The target was an LGFP repeat-containing protein from Mycolicibacter.

Target sequence: MISSAVTTPAEESGAASSTEMTGADGKEYTVAGPILAKLDSLDAAAKQSLGEPTGAEQKNPDGGVYQQFDGGVIVHTTRSYVVWGKIRDKWNELGGSQGKLGYPTSDETTNADGTKQTTFEHGVVTWKDGDPEATVTEH

Starting antibody Fv, numbered sequentially along each chain: VH: QVQLQQSDAELVKPGASVKISCKASGYTFNYNQVHWVKQKPEQGLEWIGYINPYYGWIKYNEKFKGKATLTADKSSSTAYMQLNSLTSEDSAVYFCKMGEKGYWGQGTTLTVSS VL: DIVMTQSQKFMSTSLGNRVSVTCKASQNVKDGVAWFQQKPGQSPKTLIYSATKRNSGVPDRFTGSGSGTDFTLTINNVQSEDLAEYFCQQYSNKPVTFGGGTKLEIK

Here is the predicted structure of the unmutated complex.
């Protein structure tokens, strides 16, 4: 089952809005466009897990954008995805979007056996609840 | 153009509860933290906690956990603070405050009297 | 908890003078500091946020300076309407904490 966080066309129209949002550090950050659309598309549990922004939107040289939140990151290229938890830790350890795995290509999902999974351009990262770190499968 | 309107002063008995409201005008209020602050005469200001009315994110000062409960109603752009098990130490002026620039409500005076 | 210390509880000055209200944080709070003015019987009014940024409608004779642990609110050319209490606040770390206040008197 794909995460309930992203299932509709509303994500694709995220360029229509912008807001100022108080972040985890008490400062106001602009959250806008596809990133705001992605945040608003998350279910209640996912919104709670993600929490407040911790920084401004950043743009990579290749045109991908991301914004950090208390509990994770929203990353946008042609679509927007959330990366968080142990999977985010492992992905960051490997250089994040600019490292060997590249950008996320899915939100985090839960497999039938309970493991968490996020797909990336060049691999898959999985994490089983209780494990100290996530497992990488490169392509 | 954010304006914060708080509910009227309250006179209550020890042991009771009270619910103070803070109504915002402006669409962007819903995305910002609404903070609650206690001020006693000559004793300064204490931070109680905040709620984000749109997303429901909440954080409490540990000192006020169990004393204060923060809620919000997105449809009316109103934040609420309930204070429980009131004692004379809870007599104070309570402010709501929004945003980094600190849009403040007018204050709600709570008097707890036996 | 981060303690915000305003060592001067009272200050007296004359119209036209320059005064500085200081605030010291017990730990690094970067630039997450605000300054408030509160007149008797009124709610606070935000003068400065992010340590140095003047809020809309605040006269330019109010300036904020500092970062990290040492912060100053400077009032140039003090006016009669500046009779008030001034508080600092840090909001970089939770819990949010306030200074004890500095009452400015004008002779």
């Amino acid at each position: 089952m794909i995460s309930s966080a992203v299932t509709t066309p509303a994500e694709e129209s995220g360029a229509a809005s912008s807001t100022e949002m108080t972040g985890a550090d008490g400062k106001e950050y602009t959250v806008a466009g596809p990133i705001l659309a992605k945040l608003d598309s998350l279910d209640a549990a996912a919104k709670q897990s993600l929490g407040e922004p911790t920084g401004a939107e950043q743009k990579n040289p290749d045109g991908g954008v991301y914004q950090q939140f208390d509990g994770g990151v929203i990353v946008h290229t042609t679509r927007s995805y959330v990366v968080w938890g142990k999977i985010r830790d492992k992905w960051n350890e490997l250089g994040g979007s600019q490292g060997k795995l590249g950008y996320p290509t899915s939100d985090e999902t839960t497999n039938a056996d309970g493991t968490k999974q996020t797909t990336f351009e060049h691999g898959v990262v999985t994490w089983k609840d209780g494990d100290p770190e996530a497992t990488v499968t490169e392509h | 153009q954010v304006q914060l309107q708080q509910s009227d002063a309250e006179l209550v008995k020890p042991g009771a509860s009270v619910k103070i409201s803070c109504k915002a005008s402006g669409y962007t209020f819903n995305y910002n933290q609404v903070h609650w602050v206690k001020q006693k005469p000559e004793q300064g200001l204490e931070w109680i906690g905040y709620i984000n009315p749109y997303y429901g994110w909440i954080k409490y000062n540990e000192k006020f956990k169990g004393k204060a409960t923060l809620t919000a109603d997105k449809s009316s752009s109103t934040a609420y603070m309930q204070l429980n098990s009131l004692t004379s130490e809870d007599s104070a002026v309570y402010f709501c405050k929004m945003g980094e620039k600190g849009y403040w409500g007018q204050g709600t005076t709570l008097t707890v009297s036996s | 908890d981060i303690v915000m210390t305003q060592s001067q509880k009272f200050m007296s000055t004359s119209l036209g003078n320059r005064v500085s209200v200081t605030c010291k944080a017990s730990q690094n709070v970067k630039d997450g500091v605000a300054w408030f003015q509160q007149k008797p019987g009124q709610s606070p009014k935000t003068l400065i946020y992010s340590a140095t940024k003047r809020n809309s409608g605040v006269p330019d004779r109010f300036t904020g300076s500092g970062s990290g642990t040492d912060f100053t609110l400077t009032i140039n050319n003090v006016q009669s309407e500046d009779l008030a209490e001034y508080f600092c606040q840090q909001y970089s770390n939770k819990p949010v904490t306030f200074g004890g206040g500095t009452k400015l008197e004008i002779k």

All structures and changes in binding were predicted computationally, and none was measured.

## Variant 1: heavy 55 and light 31

Heavy Y55→G + light D31→N was predicted to be strongly deleterious. In the parent sequence, heavy Y55 in CDR-H2 lay against target M21, L39 and K47, and hydrogen-bonded to D40 and, through its backbone, to Q48. Light D31 in CDR-L1 formed a salt bridge with target K27. The substitutions removed an aromatic ring and a negative charge, and no reliable binding mode was found. Either loss could have been responsible, and the parent sequence was kept.

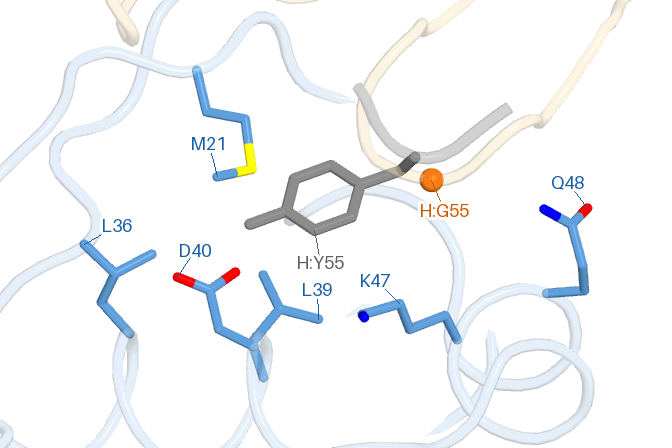
Heavy Y55→G overlaid on the parent pose near target M21, L39, D40 and K47, with the old side chain in gray, the new residue in orange and the target's residues in blue. These views use one predicted model apiece and draw its polar contacts as dashes; the discussion ignores those that don't recur across predictions.

## Variant 2: heavy 56 and light 91

Predicted binding was weaker with heavy G56→D + light Y91→T, which was not retained. Heavy D56 in CDR-H2 made a backbone hydrogen bond to target Q48, which glycine had only grazed. In CDR-L3, light Y91 had rested on target G26, whereas the smaller threonine merely brushed A24, D25 and G26. Heavy Q33 also lost its hydrogen bond to the target G23 backbone. A flat ring can lie closely against glycine, so losing it may have mattered, although neither substitution was tested alone.

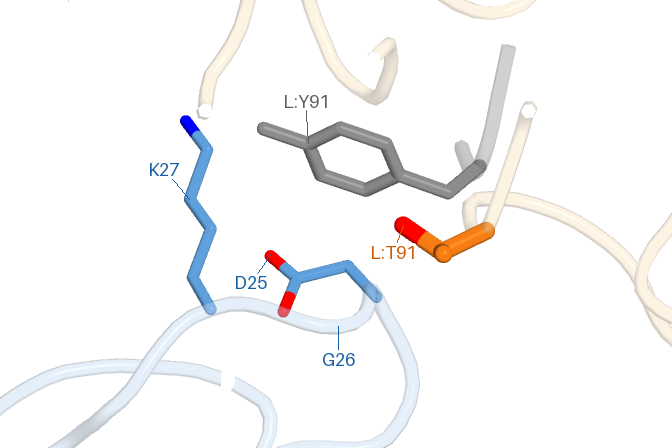
Light Y91→T beside target D25, G26 and K27.

## Variant 3: heavy 55

Heavy Y55→R was predicted to be strongly deleterious and was discarded. Arginine could in principle have paired with target D40, but the variant could not be placed on the target with confidence. This suggested that the site needed more than a hydrogen-bond donor, probably a ring to cover target M21 and L39. A positive charge beside target K47 may also have been unfavorable.

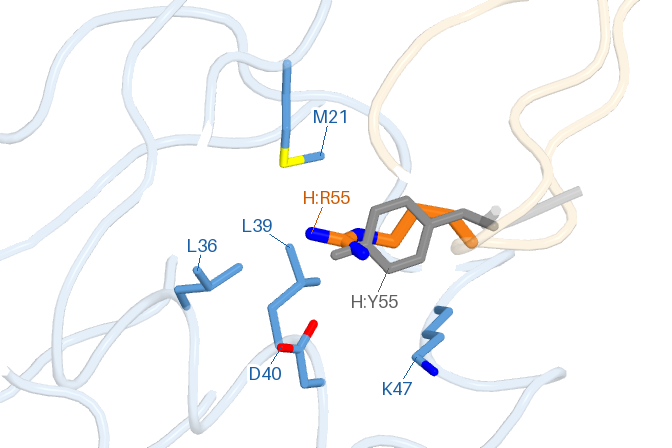
Heavy Y55→R among target M21, L36, L39, D40 and K47.

## Variant 4: light 92

Light S92→M, in CDR-L3, was predicted to be neutral. Serine had made marginal contact with target D25, and the longer methionine settled against it. Heavy Q33 also gained a backbone hydrogen bond to target T22. A nonpolar side chain presumably had little to gain from a charged aspartate, and the parent sequence was unchanged.

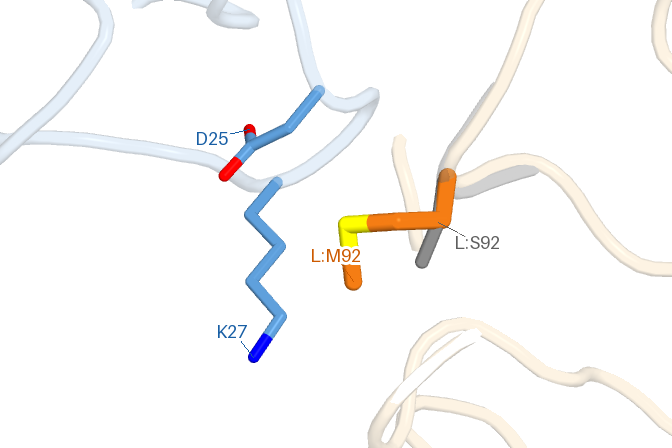
Light S92→M near target D25 and K27, with the parent binder overlaid on the variant's pose.

## Variant 5: heavy 50 and light 92

With heavy Y50→V + light S92→R, predicted binding was much weaker. Heavy Y50 in CDR-H2 had lain against target E52 and hydrogen-bonded to it, while light S92 had scarcely reached target D25. Valine lacks both the reach and the hydroxyl of tyrosine, which offered one explanation. However, no dependable complex emerged, and the two effects could not be separated. The pair was dropped.

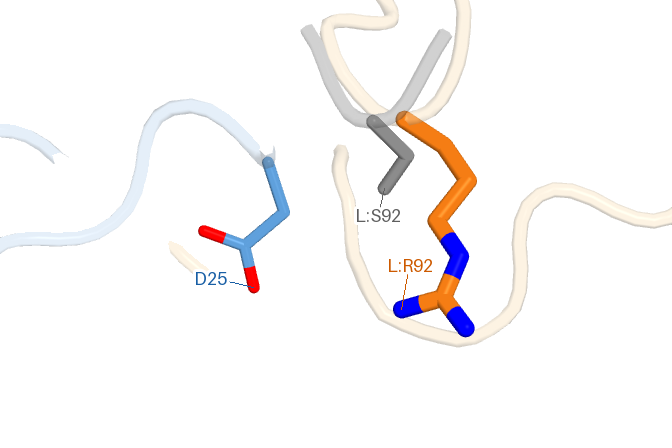
Light S92→R near target D25, superimposed on the parent pose.

## Variant 6: heavy 55 and 99

Heavy Y55→D + heavy G99→V was predicted to be highly deleterious, and the parent sequence stood. The binding mode was unresolved. Aspartate would have removed the ring from target M21 and L39 and brought a negative charge near D40. In CDR-H3, valine added bulk where heavy G99 had skimmed target E28, so crowding may also have contributed.

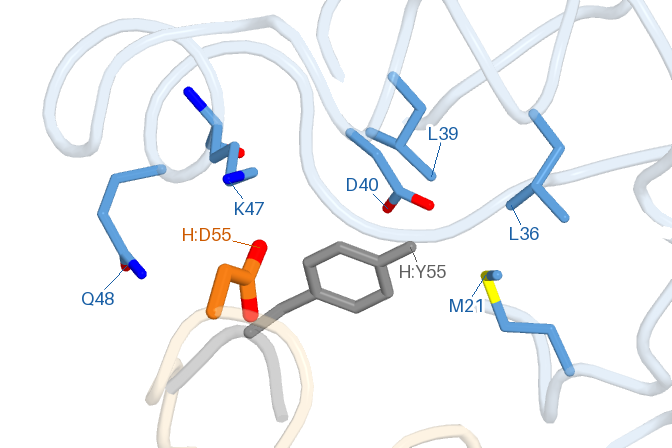
Heavy Y55→D superimposed on the parent pose, with target M21, L39, D40 and K47.

## Variant 7: heavy 54

Predicted binding was essentially unchanged by heavy Y54→M. This CDR-H2 tyrosine had only a glancing contact with target D40, and methionine made no persistent contact. Unlike its neighbor heavy Y55, it appeared to contribute little. The substitution was not carried forward.

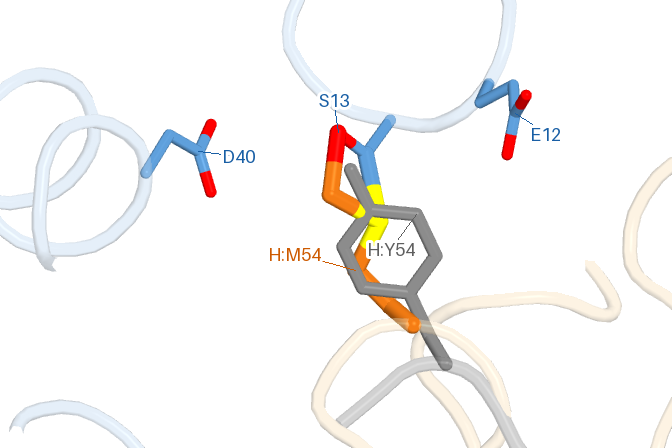
Heavy Y54→M with target E12, S13 and D40.

## Variant 8: heavy 55

Heavy Y55→W gave weaker predicted binding and was set aside. Tryptophan stayed against target M21 and K47 and reached G51 and E52, but gave up the L39 contact and the hydrogen bonds to D40 and Q48. Heavy Y54 picked up a hydrogen bond to target D40, while heavy W57 lost its contact with target M21. The penalty was smaller than with arginine, suggesting that an aromatic ring preserved part of the fit, while tyrosine's size and hydroxyl suited the site better.

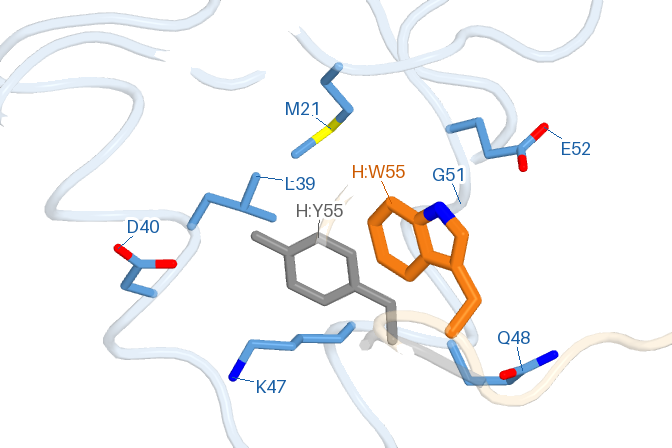
Heavy Y55→W among target M21, D40, K47, G51 and E52.

## Variant 9: heavy 31 and light 92

Heavy Y31→R + light S92→R was predicted to be beneficial. In CDR-H1, heavy Y31 had leaned on target T19 and M21. Arginine kept the T19 contact, met L36 in place of M21 and formed a salt bridge with D40. Its long aliphatic stem and charged tip seemed well matched to a nonpolar patch bordered by an acid. Light R92, like serine, made only marginal contact with target D25. The contacts thus pointed toward heavy R31, though its effect was not isolated. Both substitutions entered the parent sequence.

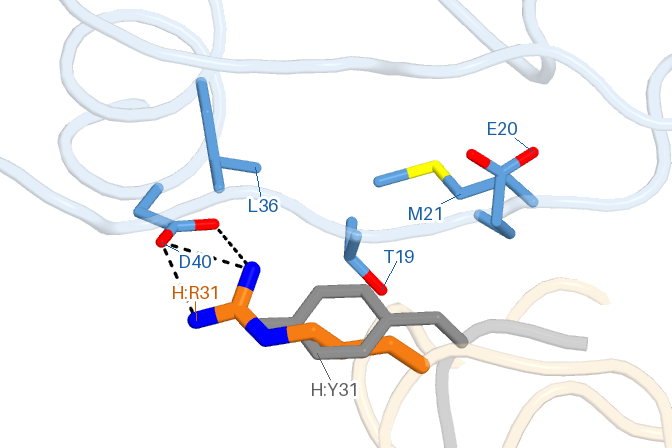
Heavy Y31→R with target T19, M21, L36 and D40.

## Variant 10: heavy 55 and 56

Relative to the new parent sequence, predicted binding was much weaker for heavy Y55→D + heavy G56→A. Both original residues had hydrogen-bonded to target Q48 through their backbones, and the variant yielded no trustworthy complex. Aspartate again replaced the ring with an acid near target D40, and alanine may have restricted a loop conformation available to glycine. Neither was kept.

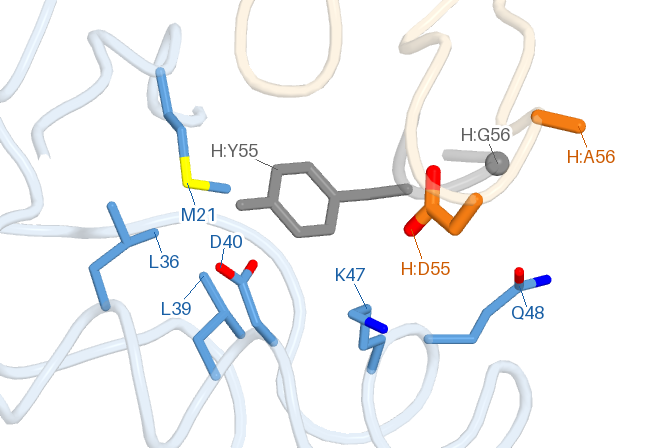
Heavy Y55→D + heavy G56→A near target M21, D40, K47 and Q48.

## Variant 11: light 94

Light K94→R, in CDR-L3, was predicted to be deleterious. In the current parent sequence, lysine only brushed target A24. Arginine hydrogen-bonded to the A24 backbone and formed a salt bridge with target E52. These apparently favorable contacts did not explain the result, and lysine was retained.

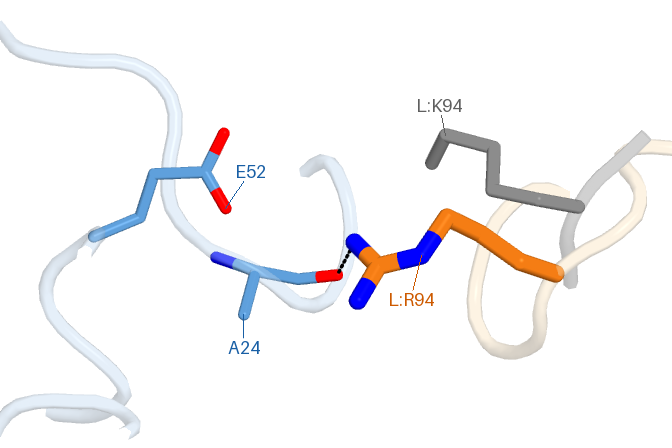
Light K94→R with target A24 and E52.

## Variant 12: heavy 50

Heavy Y50→S weakened predicted binding and was not adopted. Tyrosine had supplied both packing and a hydrogen bond to target E52, whereas serine had no lasting contact with the target, probably because its hydroxyl could not reach. Heavy K59 formed a salt bridge with E52 instead, which apparently did not compensate.

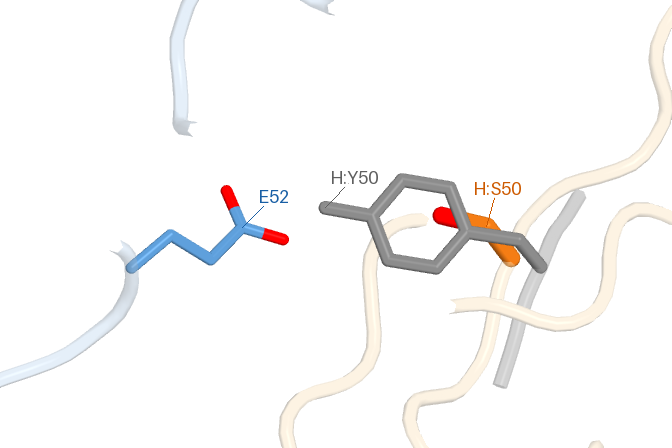
Heavy Y50→S with target E52.

## Variant 13: heavy 100

Heavy E100→D, in CDR-H3, was predicted to be deleterious. Glutamate had made only light contact with target T22, G26 and E28. The shorter aspartate pressed against E28, bringing the negative charges close together, and heavy Y55 lost its backbone hydrogen bond to target Q48. Repulsion that a less flexible side chain could not relieve was a plausible cause. Glutamate stayed in the parent sequence.

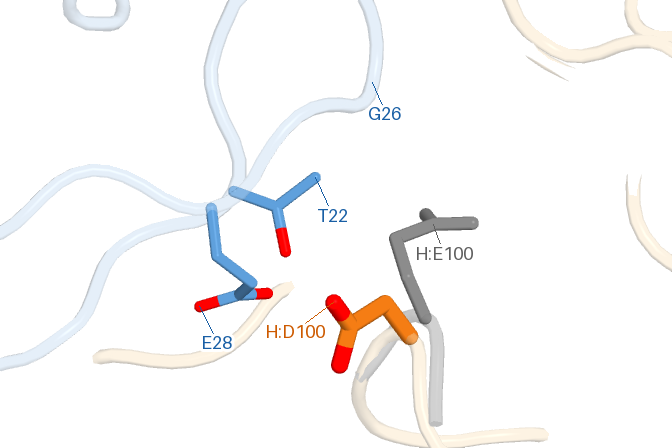
Heavy E100→D beside target T22, G26 and E28.

## Variant 14: heavy 31 and 33

Predicted binding fell sharply with heavy R31→K + heavy Q33→S, and the pair was discarded. Heavy R31 had contacted target T19 and L36 and paired with D40, while heavy Q33, also in CDR-H1, lay against target T22 and hydrogen-bonded to E52. The variant could not be positioned reliably. Lysine kept the charge without arginine's broad guanidinium group, and serine lacked glutamine's reach, so either could have disrupted the site.

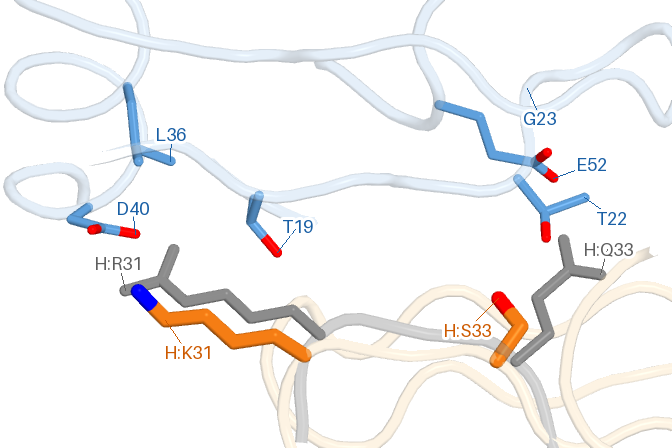
Heavy R31→K + heavy Q33→S with target T19, T22, L36, D40 and E52.

## Variant 15: heavy 50 and 100

Heavy Y50→W + heavy E100→K was predicted to be strongly deleterious. Tryptophan put a bulkier ring, with no hydroxyl, where tyrosine had engaged target E52. Lysine might have complemented target E28, but target K27 was also nearby. With no credible binding mode to inspect, the cause remained uncertain, and the parent sequence was kept.

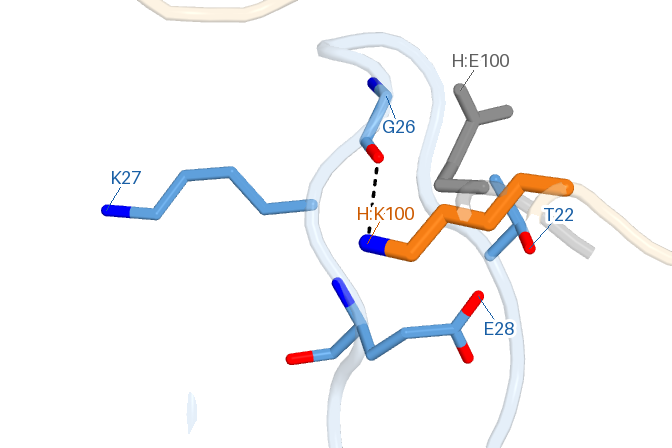
Heavy E100→K near target T22, G26, K27 and E28.

## Variant 16: heavy 54 and 56

For heavy Y54→R + heavy G56→S, predicted binding was weaker. Where tyrosine had only grazed target D40, heavy R54 formed a salt bridge with it and lay against T19 and L36. Heavy S56 lost glycine's backbone hydrogen bond to target Q48, and the binder shifted. Heavy R31 and Q33 gained hydrogen bonds to target E20 and T22, respectively, and heavy W57 met target K47. However, heavy R31 lost its salt bridge to D40, heavy N32 its hydrogen bond to T22, and heavy Y50 its packing against E52. The new arginine appeared to compete with heavy R31 for the same site. Neither substitution was retained.

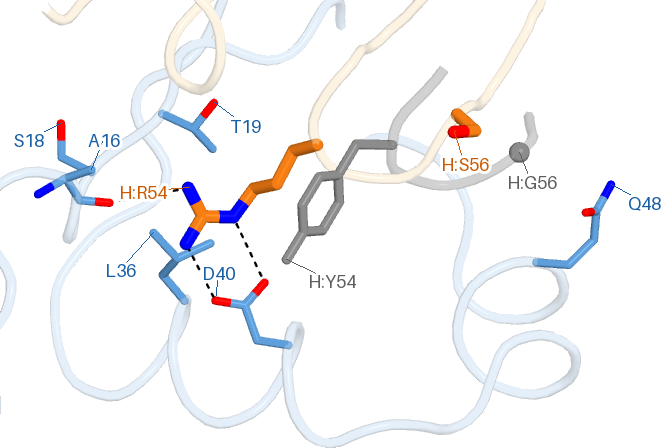
Heavy Y54→R + heavy G56→S with target T19, L36, D40 and Q48.

## Variant 17: heavy 32

Heavy N32→L, in CDR-H1, was predicted to be beneficial and was carried forward. Asparagine had hydrogen-bonded to target T22, whereas leucine nestled against target E20, M21 and E28. Heavy R31 gained backbone-to-backbone hydrogen bonds with target E20 and T22, and the heavy Q33 backbone also bonded to T22. Leucine's nonpolar bulk may have seated the loop more closely along this target strand. That apparently outweighed the loss of heavy Y50 packing against target E52 and of the backbone hydrogen bonds from heavy Y55 and G56 to target Q48.

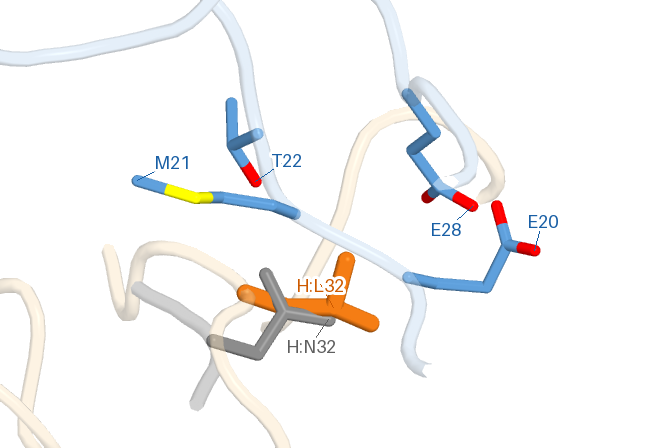
Heavy N32→L among target E20, M21, T22 and E28.

## Resulting design and target preferences

The best design carried heavy Y31→R + heavy N32→L + light S92→R. Its predicted binding was much stronger than that of the starting design, and its interface was modelled with moderate confidence.

Final sequence: VH: QVQLQQSDAELVKPGASVKISCKASGYTFNRLQVHWVKQKPEQGLEWIGYINPYYGWIKYNEKFKGKATLTADKSSSTAYMQLNSLTSEDSAVYFCKMGEKGYWGQGTTLTVSS VL: DIVMTQSQKFMSTSLGNRVSVTCKASQNVKDGVAWFQQKPGQSPKTLIYSATKRNSGVPDRFTGSGSGTDFTLTINNVQSEDLAEYFCQQYRNKPVTFGGGTKLEIK

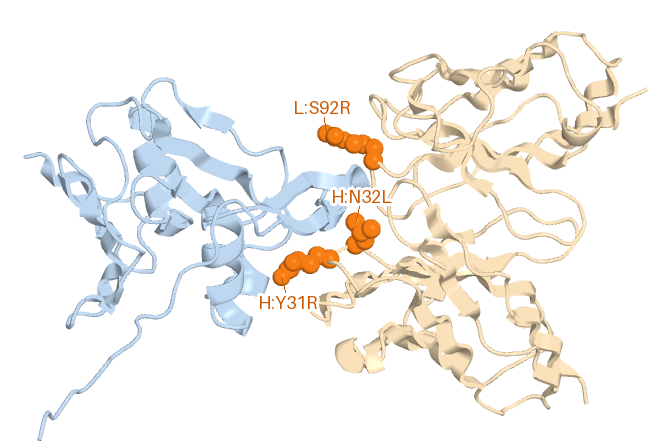
The final complex, with the target in pale blue, the binder in pale orange and side chains that differ from the start as orange spheres.

The predictions favored an interface carried mainly by CDR-H1 and CDR-H2 around target M21. In CDR-H1, they favored leucine at heavy 32 against the target E20–T22 strand. Arginine at heavy 31, paired with target D40, and glutamine at heavy 33, reaching T22 and E52, also appeared suitable, although neither position was varied alone. In CDR-H2, tyrosine was preferred at heavy 55, combining a ring against target M21 with a hydrogen bond to D40, and at heavy 50, though that was tested only before heavy L32 was introduced. Heavy W57, never varied, supplied a broad aromatic surface. Light D31, Y91 and R92 met target K27, G26 and D25, respectively, but their individual contributions were not established.

The predictions disfavored replacing heavy Y55, shortening heavy Y50 or E100, and exchanging light K94 for arginine. Paired substitutions also cautioned against shrinking light Y91 or directing a second arginine at target D40. Overall, the predictions favored close nonpolar packing and backbone pairing along the target strand, while an added salt bridge was no assurance of improvement.